The target is the proteinase inhibitor I42 chagasin domain-containing protein from Butyrivibrio.

Target sequence: MKKVKSLIAILSIFMLITACGKSEPQTMTLSFESNHTTGYSWTATQNPELFTITDEYIENEHEEGMTGVGGQQVFLLLPNEQGTCEITFTYARSWEQTEADTTVSYTVEIDENKHIKVLSSKLAGGDDINSIPQIPNPVIE

Starting minibinder: NEEEEEDEEEEEESKRELARLRAELKALKKLLKSGKGDKKKIIKKIFRVGIAILKIKRRRYFRRQRQQQ

Predicted starting complex, target first:
Amino acid sequence: MKKVKSLIAILSIFMLITACGKSEPQTMTLSFESNHTTGYSWTATQNPELFTITDEYIENEHEEGMTGVGGQQVFLLLPNEQGTCEITFTYARSWEQTEADTTVSYTVEIDENKHIKVLSSKLAGGDDINSIPQIPNPVIE
Amino acid sequence: NEEEEEDEEEEEESKRELARLRAELKALKKLLKSGKGDKKKIIKKIFRVGIAILKIKRRRYFRRQRQQQ
Repeated sequence: MKKVKSLIAILSIFMLITACGKSEPQTMTLSFESNHTTGYSWTATQNPELFTITDEYIENEHEEGMTGVGGQQVFLLLPNEQGTCEITFTYARSWEQTEADTTVSYTVEIDENKHIKVLSSKLAGGDDINSIPQIPNPVIE
Repeated sequence: NEEEEEDEEEEEESKRELARLRAELKALKKLLKSGKGDKKKIIKKIFRVGIAILKIKRRRYFRRQRQQQ
């Protein structure tokens, strides 16, 4: 056993320990425009399953009067494991799902500290009446 | 002018509230990681803080868009 090799190995371990400063897991929040009075809603799938996903519909806070006023369907994604995942959001009627339904997909990477990076996003399907005008920007905190 | 002063005051209040919400979010994340307490209730609180942050960021965004017109 050589003392120099042992010292270098100890320093490398120490540097890894000190360089591995702890930071908290991130969260990812997405808000989709939705008018649930039309029977349409967003559903989320993920492949593979790396997130805990929770959502709520929130009626637009200051819109009053007319029936059929829209709202936001807000999703919270909590990372459970590291890896790469494709998350697909589909806007469809619960009784009728078609290939023309609007989908928004995100390819995300979760690192060992459960930090989230969006690698790409894609919008597909839908029509102007029931589609969003743009891909929602995730809020990562 | 008066409108410009009001926008600056609203922006500063948004910054303060955002800082408060982010501090709360950080505390909730630590609580969730600790395994203490009711996990479902903690996640619901995280969710509501996330919504509040999102609303502030939307208001700031639309205010800036109006100012650029």

All structures and all changes in binding described here come from calculation, and none has been checked by experiment.

The first variant puts histidine in place of Leu25 and asparagine in place of Leu54 in the binder, and is predicted to diminish binding sharply. Originally, Leu25 on helix 1 rests against target Glu141, while Leu54 on helix 2 grazes target Thr29 and Ser31. The variant cannot be placed reliably on the target. Losing hydrophobic surface may be responsible, but the two effects cannot be separated.

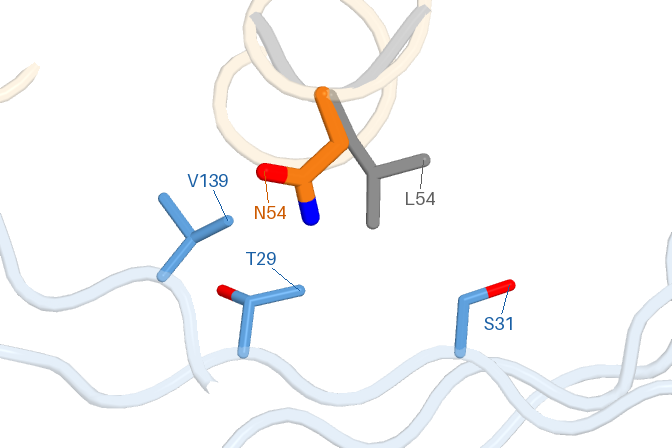
Asparagine (orange) in place of binder Leu54 (gray), laid onto the earlier pose, with target Thr29, Ser31 and Val139 in blue. The close-ups each come from a single predicted structure, whose polar contacts are dashed; the text counts only contacts that most of the models share.

Methionine in place of binder Ile46 is predicted to be neutral. Isoleucine sits against target Leu76, whereas the more flexible methionine only brushes Thr27, Leu76 and Leu78. A new salt bridge from binder Lys44 to target Glu56 may offset the looser fit. Ile46 stays.

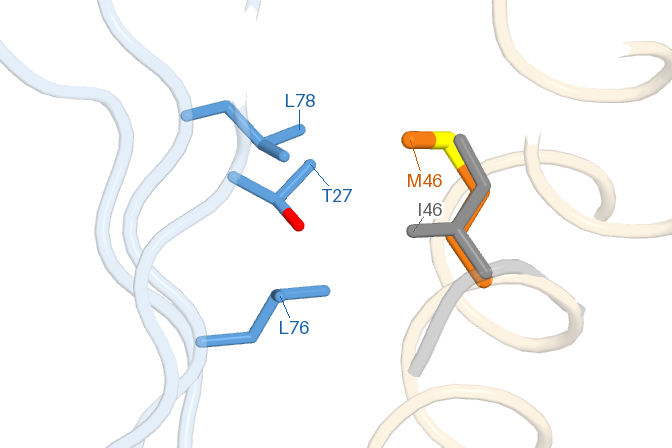
Methionine in place of binder Ile46, with target Thr27, Leu76 and Leu78.

With methionine in place of binder Ile53, the modelled interaction gets weaker. Both side chains just reach target Glu141, so the cause may lie elsewhere. Binder Lys33 and Leu54 gain contacts, but binder Arg22 and Arg48 lose their salt bridges to target Glu141 and Glu56, which plausibly costs more.

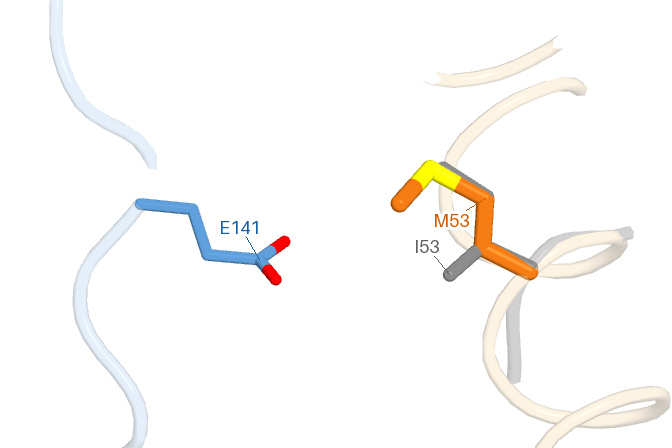
Methionine in place of binder Ile53 near target Glu141, with the old binder laid onto the new pose.

Tyrosine in place of binder Phe47 is strongly disfavored by the calculation. The phenylalanine lies across the target's strands, touching Thr54, Asp55, Glu56, Val74 and Leu76. The variant has no dependable pose, so its contacts cannot explain why one hydroxyl matters so much here.

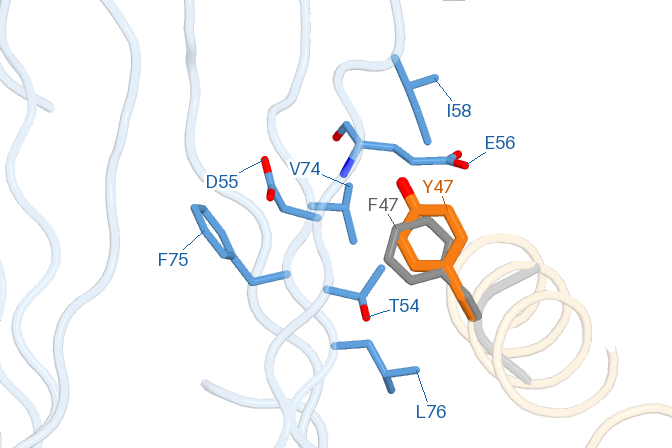
Tyrosine in place of binder Phe47, laid onto the earlier pose beside target Thr54, Glu56, Val74 and Leu76.

Glutamate in place of Lys33, on the binder's first helix, is predicted to boost binding. Lysine has no lasting contact with the target, while glutamate settles against target Pro25. That added packing against a loop may account for the gain. This variant becomes the best design so far.

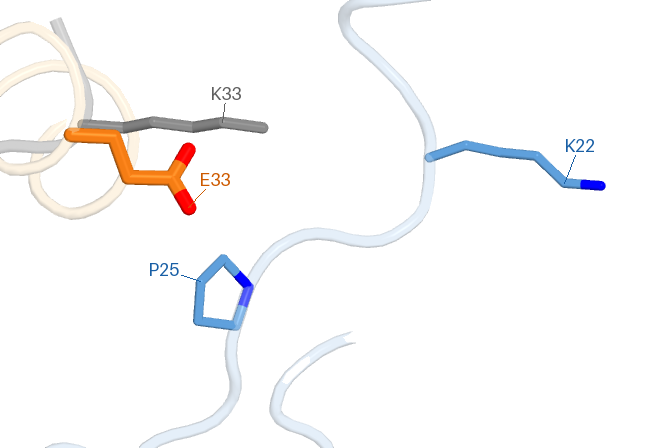
Glutamate in place of binder Lys33, with target Lys22 and Pro25.

Adding alanine in place of Gly50 and glycine in place of Ala52 gives what is expected to be a stronger binder. Ala50 lightly touches target Thr29 and Leu76, where glycine has no steady contact, and position 52 has none before or after. Binder Phe47 also trades contact with target Phe75 for Thr54. The new methyl group may fill a small gap, though neither replacement is tested alone. Both are carried forward.

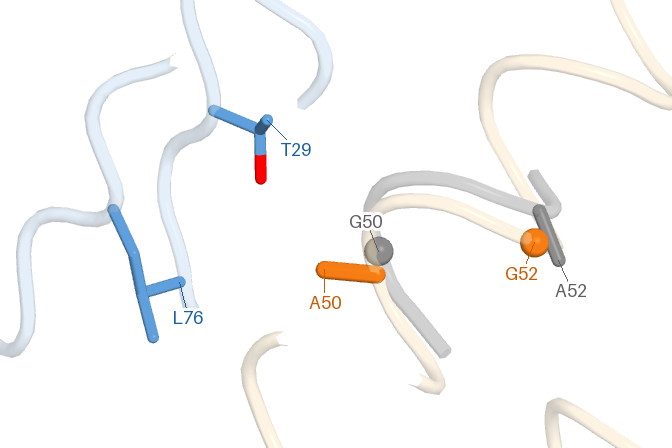
Alanine in place of binder Gly50 and glycine in place of Ala52, with target Thr29 and Leu76.

Next the binder receives glutamine in place of Glu33 and tyrosine in place of Ile53, and the modelled interaction gets much weaker. Glutamine keeps the contact with target Pro25. Tyrosine keeps isoleucine's contact with target Glu141 and adds Val139, but binder Lys57 loses its salt bridge to Glu141. The bulky ring may disturb that pairing, although the glutamine could also contribute.

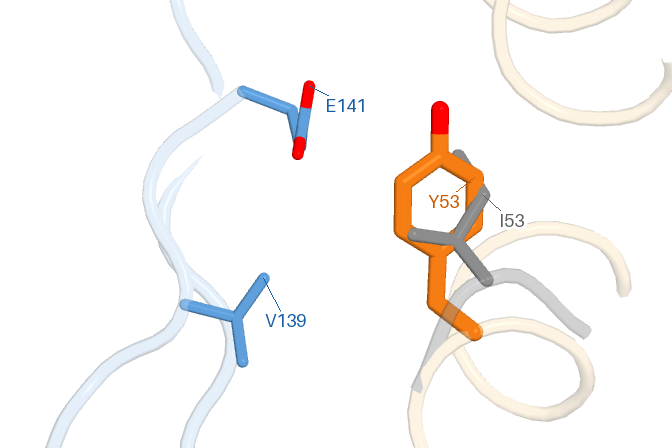
Tyrosine in place of binder Ile53, with target Val139 and Glu141.

Tyrosine in place of binder Ala50 is predicted to be highly deleterious. No trustworthy pose emerges. Since alanine already reaches target Thr29 and Leu76, an aromatic ring probably has too little room between helix and sheet.

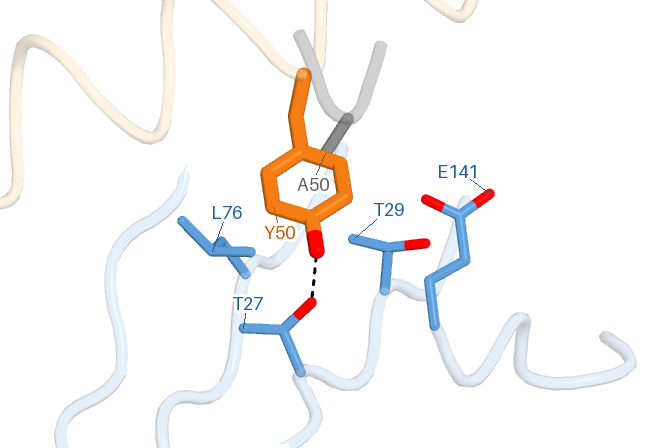
Tyrosine in place of binder Ala50, with target Thr27, Thr29, Leu76 and Glu141.

Tyrosine in place of Phe47 returns, now in a binder carrying Glu33, Ala50 and Gly52, and is predicted to be neutral. It keeps phenylalanine's contacts and hydrogen-bonds to the backbone of target Glu56 and Val74, while binder Ile51 gains contact with Val74. Those bonds may only repay the cost of burying a hydroxyl. Phe47 stays, and the contrast with the earlier attempt suggests that the surrounding sequence matters.

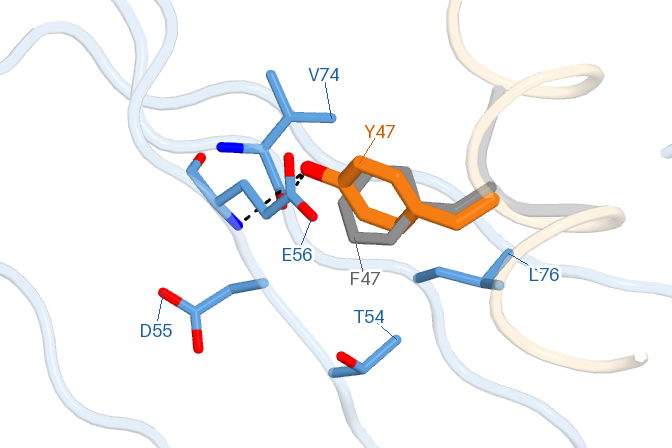
Tyrosine in place of binder Phe47, with target Thr54, Asp55, Glu56, Val74 and Leu76.

Leucine in place of binder Phe47 is favored by the calculation. It retains target Asp55, Glu56 and Leu76 but gives up Thr54 and Val74, and binder Ile51 now meets Val74. That Ile51 contact also appears with the neutral tyrosine, so it is unlikely to be the whole explanation. Perhaps a smaller hydrophobic side chain lets the helix seat more comfortably. Leu47 joins the best design so far.

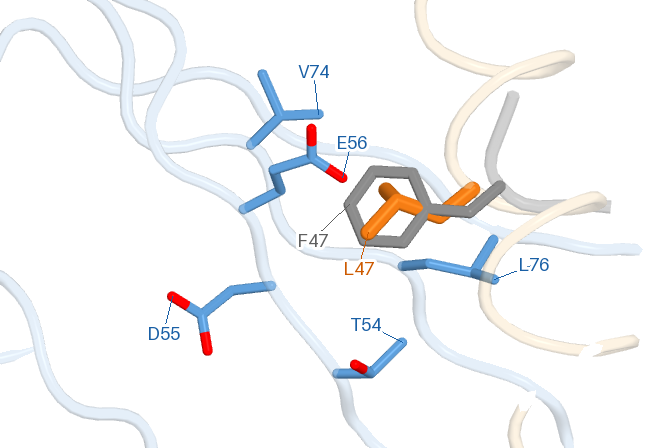
Leucine in place of binder Phe47, with target Thr54, Asp55, Glu56, Val74 and Leu76.

The variant with tyrosine in place of its Arg58 is expected to be a weaker binder. Arginine skims target Gln72, whereas tyrosine finds no steady partner. Losing a positive charge near an acidic target may matter, but so faint a contact explains little.

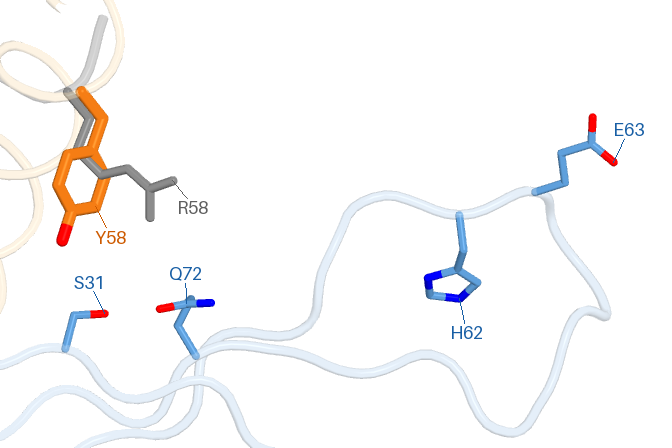
Tyrosine in place of binder Arg58, with target Ser31, His62, Glu63 and Gln72.

Lysine in place of binder Arg48, together with valine in place of Leu54, leaves the modelled interaction about the same. Lysine preserves the salt bridge to target Glu56, and valine keeps the contact with target Val139 while adding Thr29. Conserving charge at one site and hydrophobicity at the other seems sufficient, and neither replacement is kept.

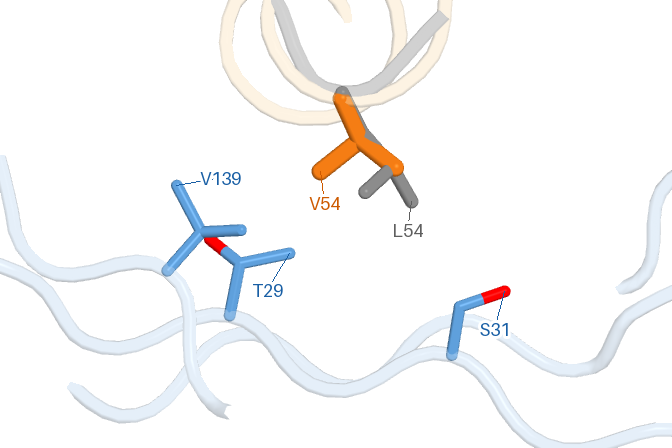
Valine in place of binder Leu54, with target Thr29, Ser31 and Val139.

Arginine in place of binder Glu33 is predicted to be neutral. Glutamate only grazes target Pro25 in the best design so far, and arginine lies against the same proline. Because reversing the charge makes little difference, the earlier gain at this position probably does not depend on negative charge. Glu33 remains.

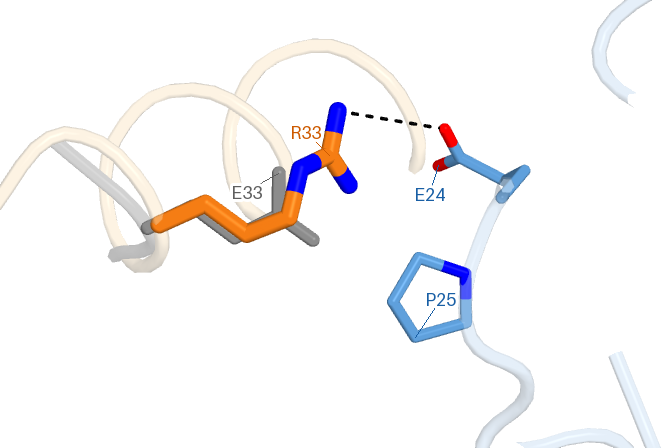
Arginine in place of binder Glu33, with target Glu24 and Pro25.

Lysine in place of binder Ala50, combined with isoleucine in place of Arg58, is predicted to diminish binding greatly. Beforehand, Ala50 is tucked against target Thr29 and Arg58 just reaches target Gln72. Afterward, the binder has no reliable placement. Crowding at position 50 would agree with the tyrosine result there, but removing Arg58 may also hurt.

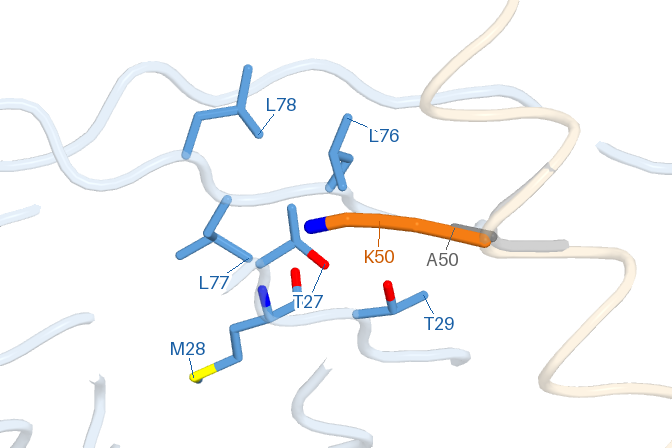
Lysine in place of binder Ala50, laid onto the earlier pose near target Thr27, Thr29, Leu76 and Leu78.

With lysine in place of both Arg22 and Ala50, the binder is strongly disfavored by the calculation. Lys50 exchanges alanine's contact with target Thr29 for a salt bridge to target Glu141, while position 22 loses its own bridge to that residue. The pose shifts: binder Leu25 leaves Glu141, and binder Lys29 loses its bonds to target Glu24 and Pro25. New contacts form with target Leu78 and Asn80, but binder Glu33 ends up near the like-charged Glu24. The long Lys50 may be displacing the binder, though its effect is not isolated.

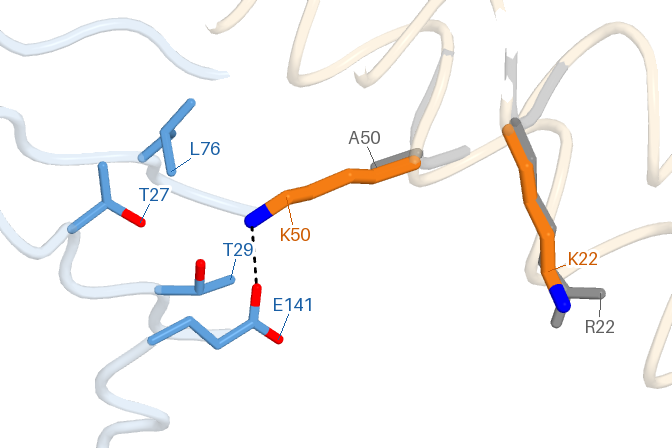
Lysine in place of binder Ala50 and Arg22 near target Thr27, Thr29, Leu76 and Glu141, with the old binder laid onto the new pose.

Lysine in place of binder Leu31 makes no appreciable difference to predicted binding. Neither side chain holds a contact with the target, which likely explains the indifference, and Leu31 is retained.

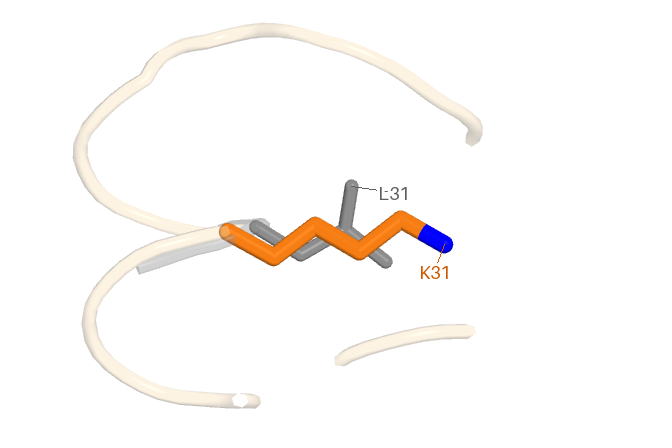
Lysine in place of binder Leu31, with no target residue close enough to draw.

The best design overall has glutamate in place of Lys33, leucine in place of Phe47, alanine in place of Gly50 and glycine in place of Ala52. It is expected to be a much stronger binder than the start, and its interface is modelled with confidence.

Final sequence: NEEEEEDEEEEEESKRELARLRAELKALKKLLESGKGDKKKIIKKILRVAIGILKIKRRRYFRRQRQQQ

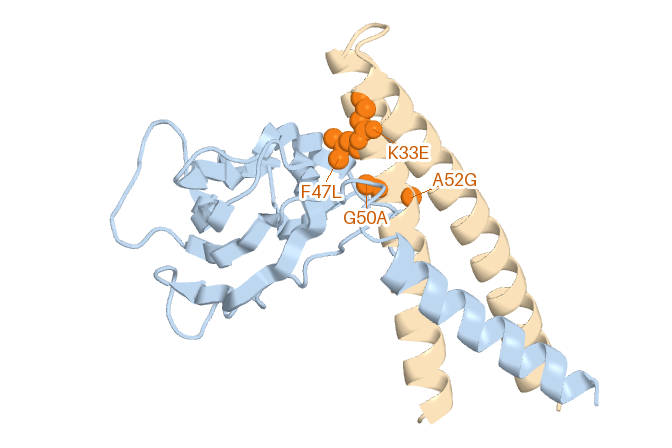
The final complex, with the target pale blue, the binder pale orange and the side chains that differ from the start as orange spheres.

For this target, the predictions favor a hydrophobic face on the binder's second helix. Binder Ile43, Ile46, Leu47 and Ile51 cover the strands around target Thr54, Ile58, Val74, Leu76 and Leu78, with leucine preferred to the aromatics tried at 47. Binder position 50 does best small, as alanine against target Thr29, while binder Ile53 and Leu54 meet target Glu141 and Val139.

Around that face, the favored design pairs positive side chains with the target's glutamates: binder Arg22 with Glu141, Lys29 with Glu24, and Arg48 with Glu56, where lysine also appears to serve. Binder Leu25 and Lys26 add packing, and Lys29 also hydrogen-bonds to the target backbone. Glutamate or arginine suits binder position 33, and arginine is preferred to tyrosine at 58. The predictions argue against large side chains at 50, methionine and possibly tyrosine at 53, making 25 and 54 polar together, and gaining contacts at the expense of the existing salt bridges.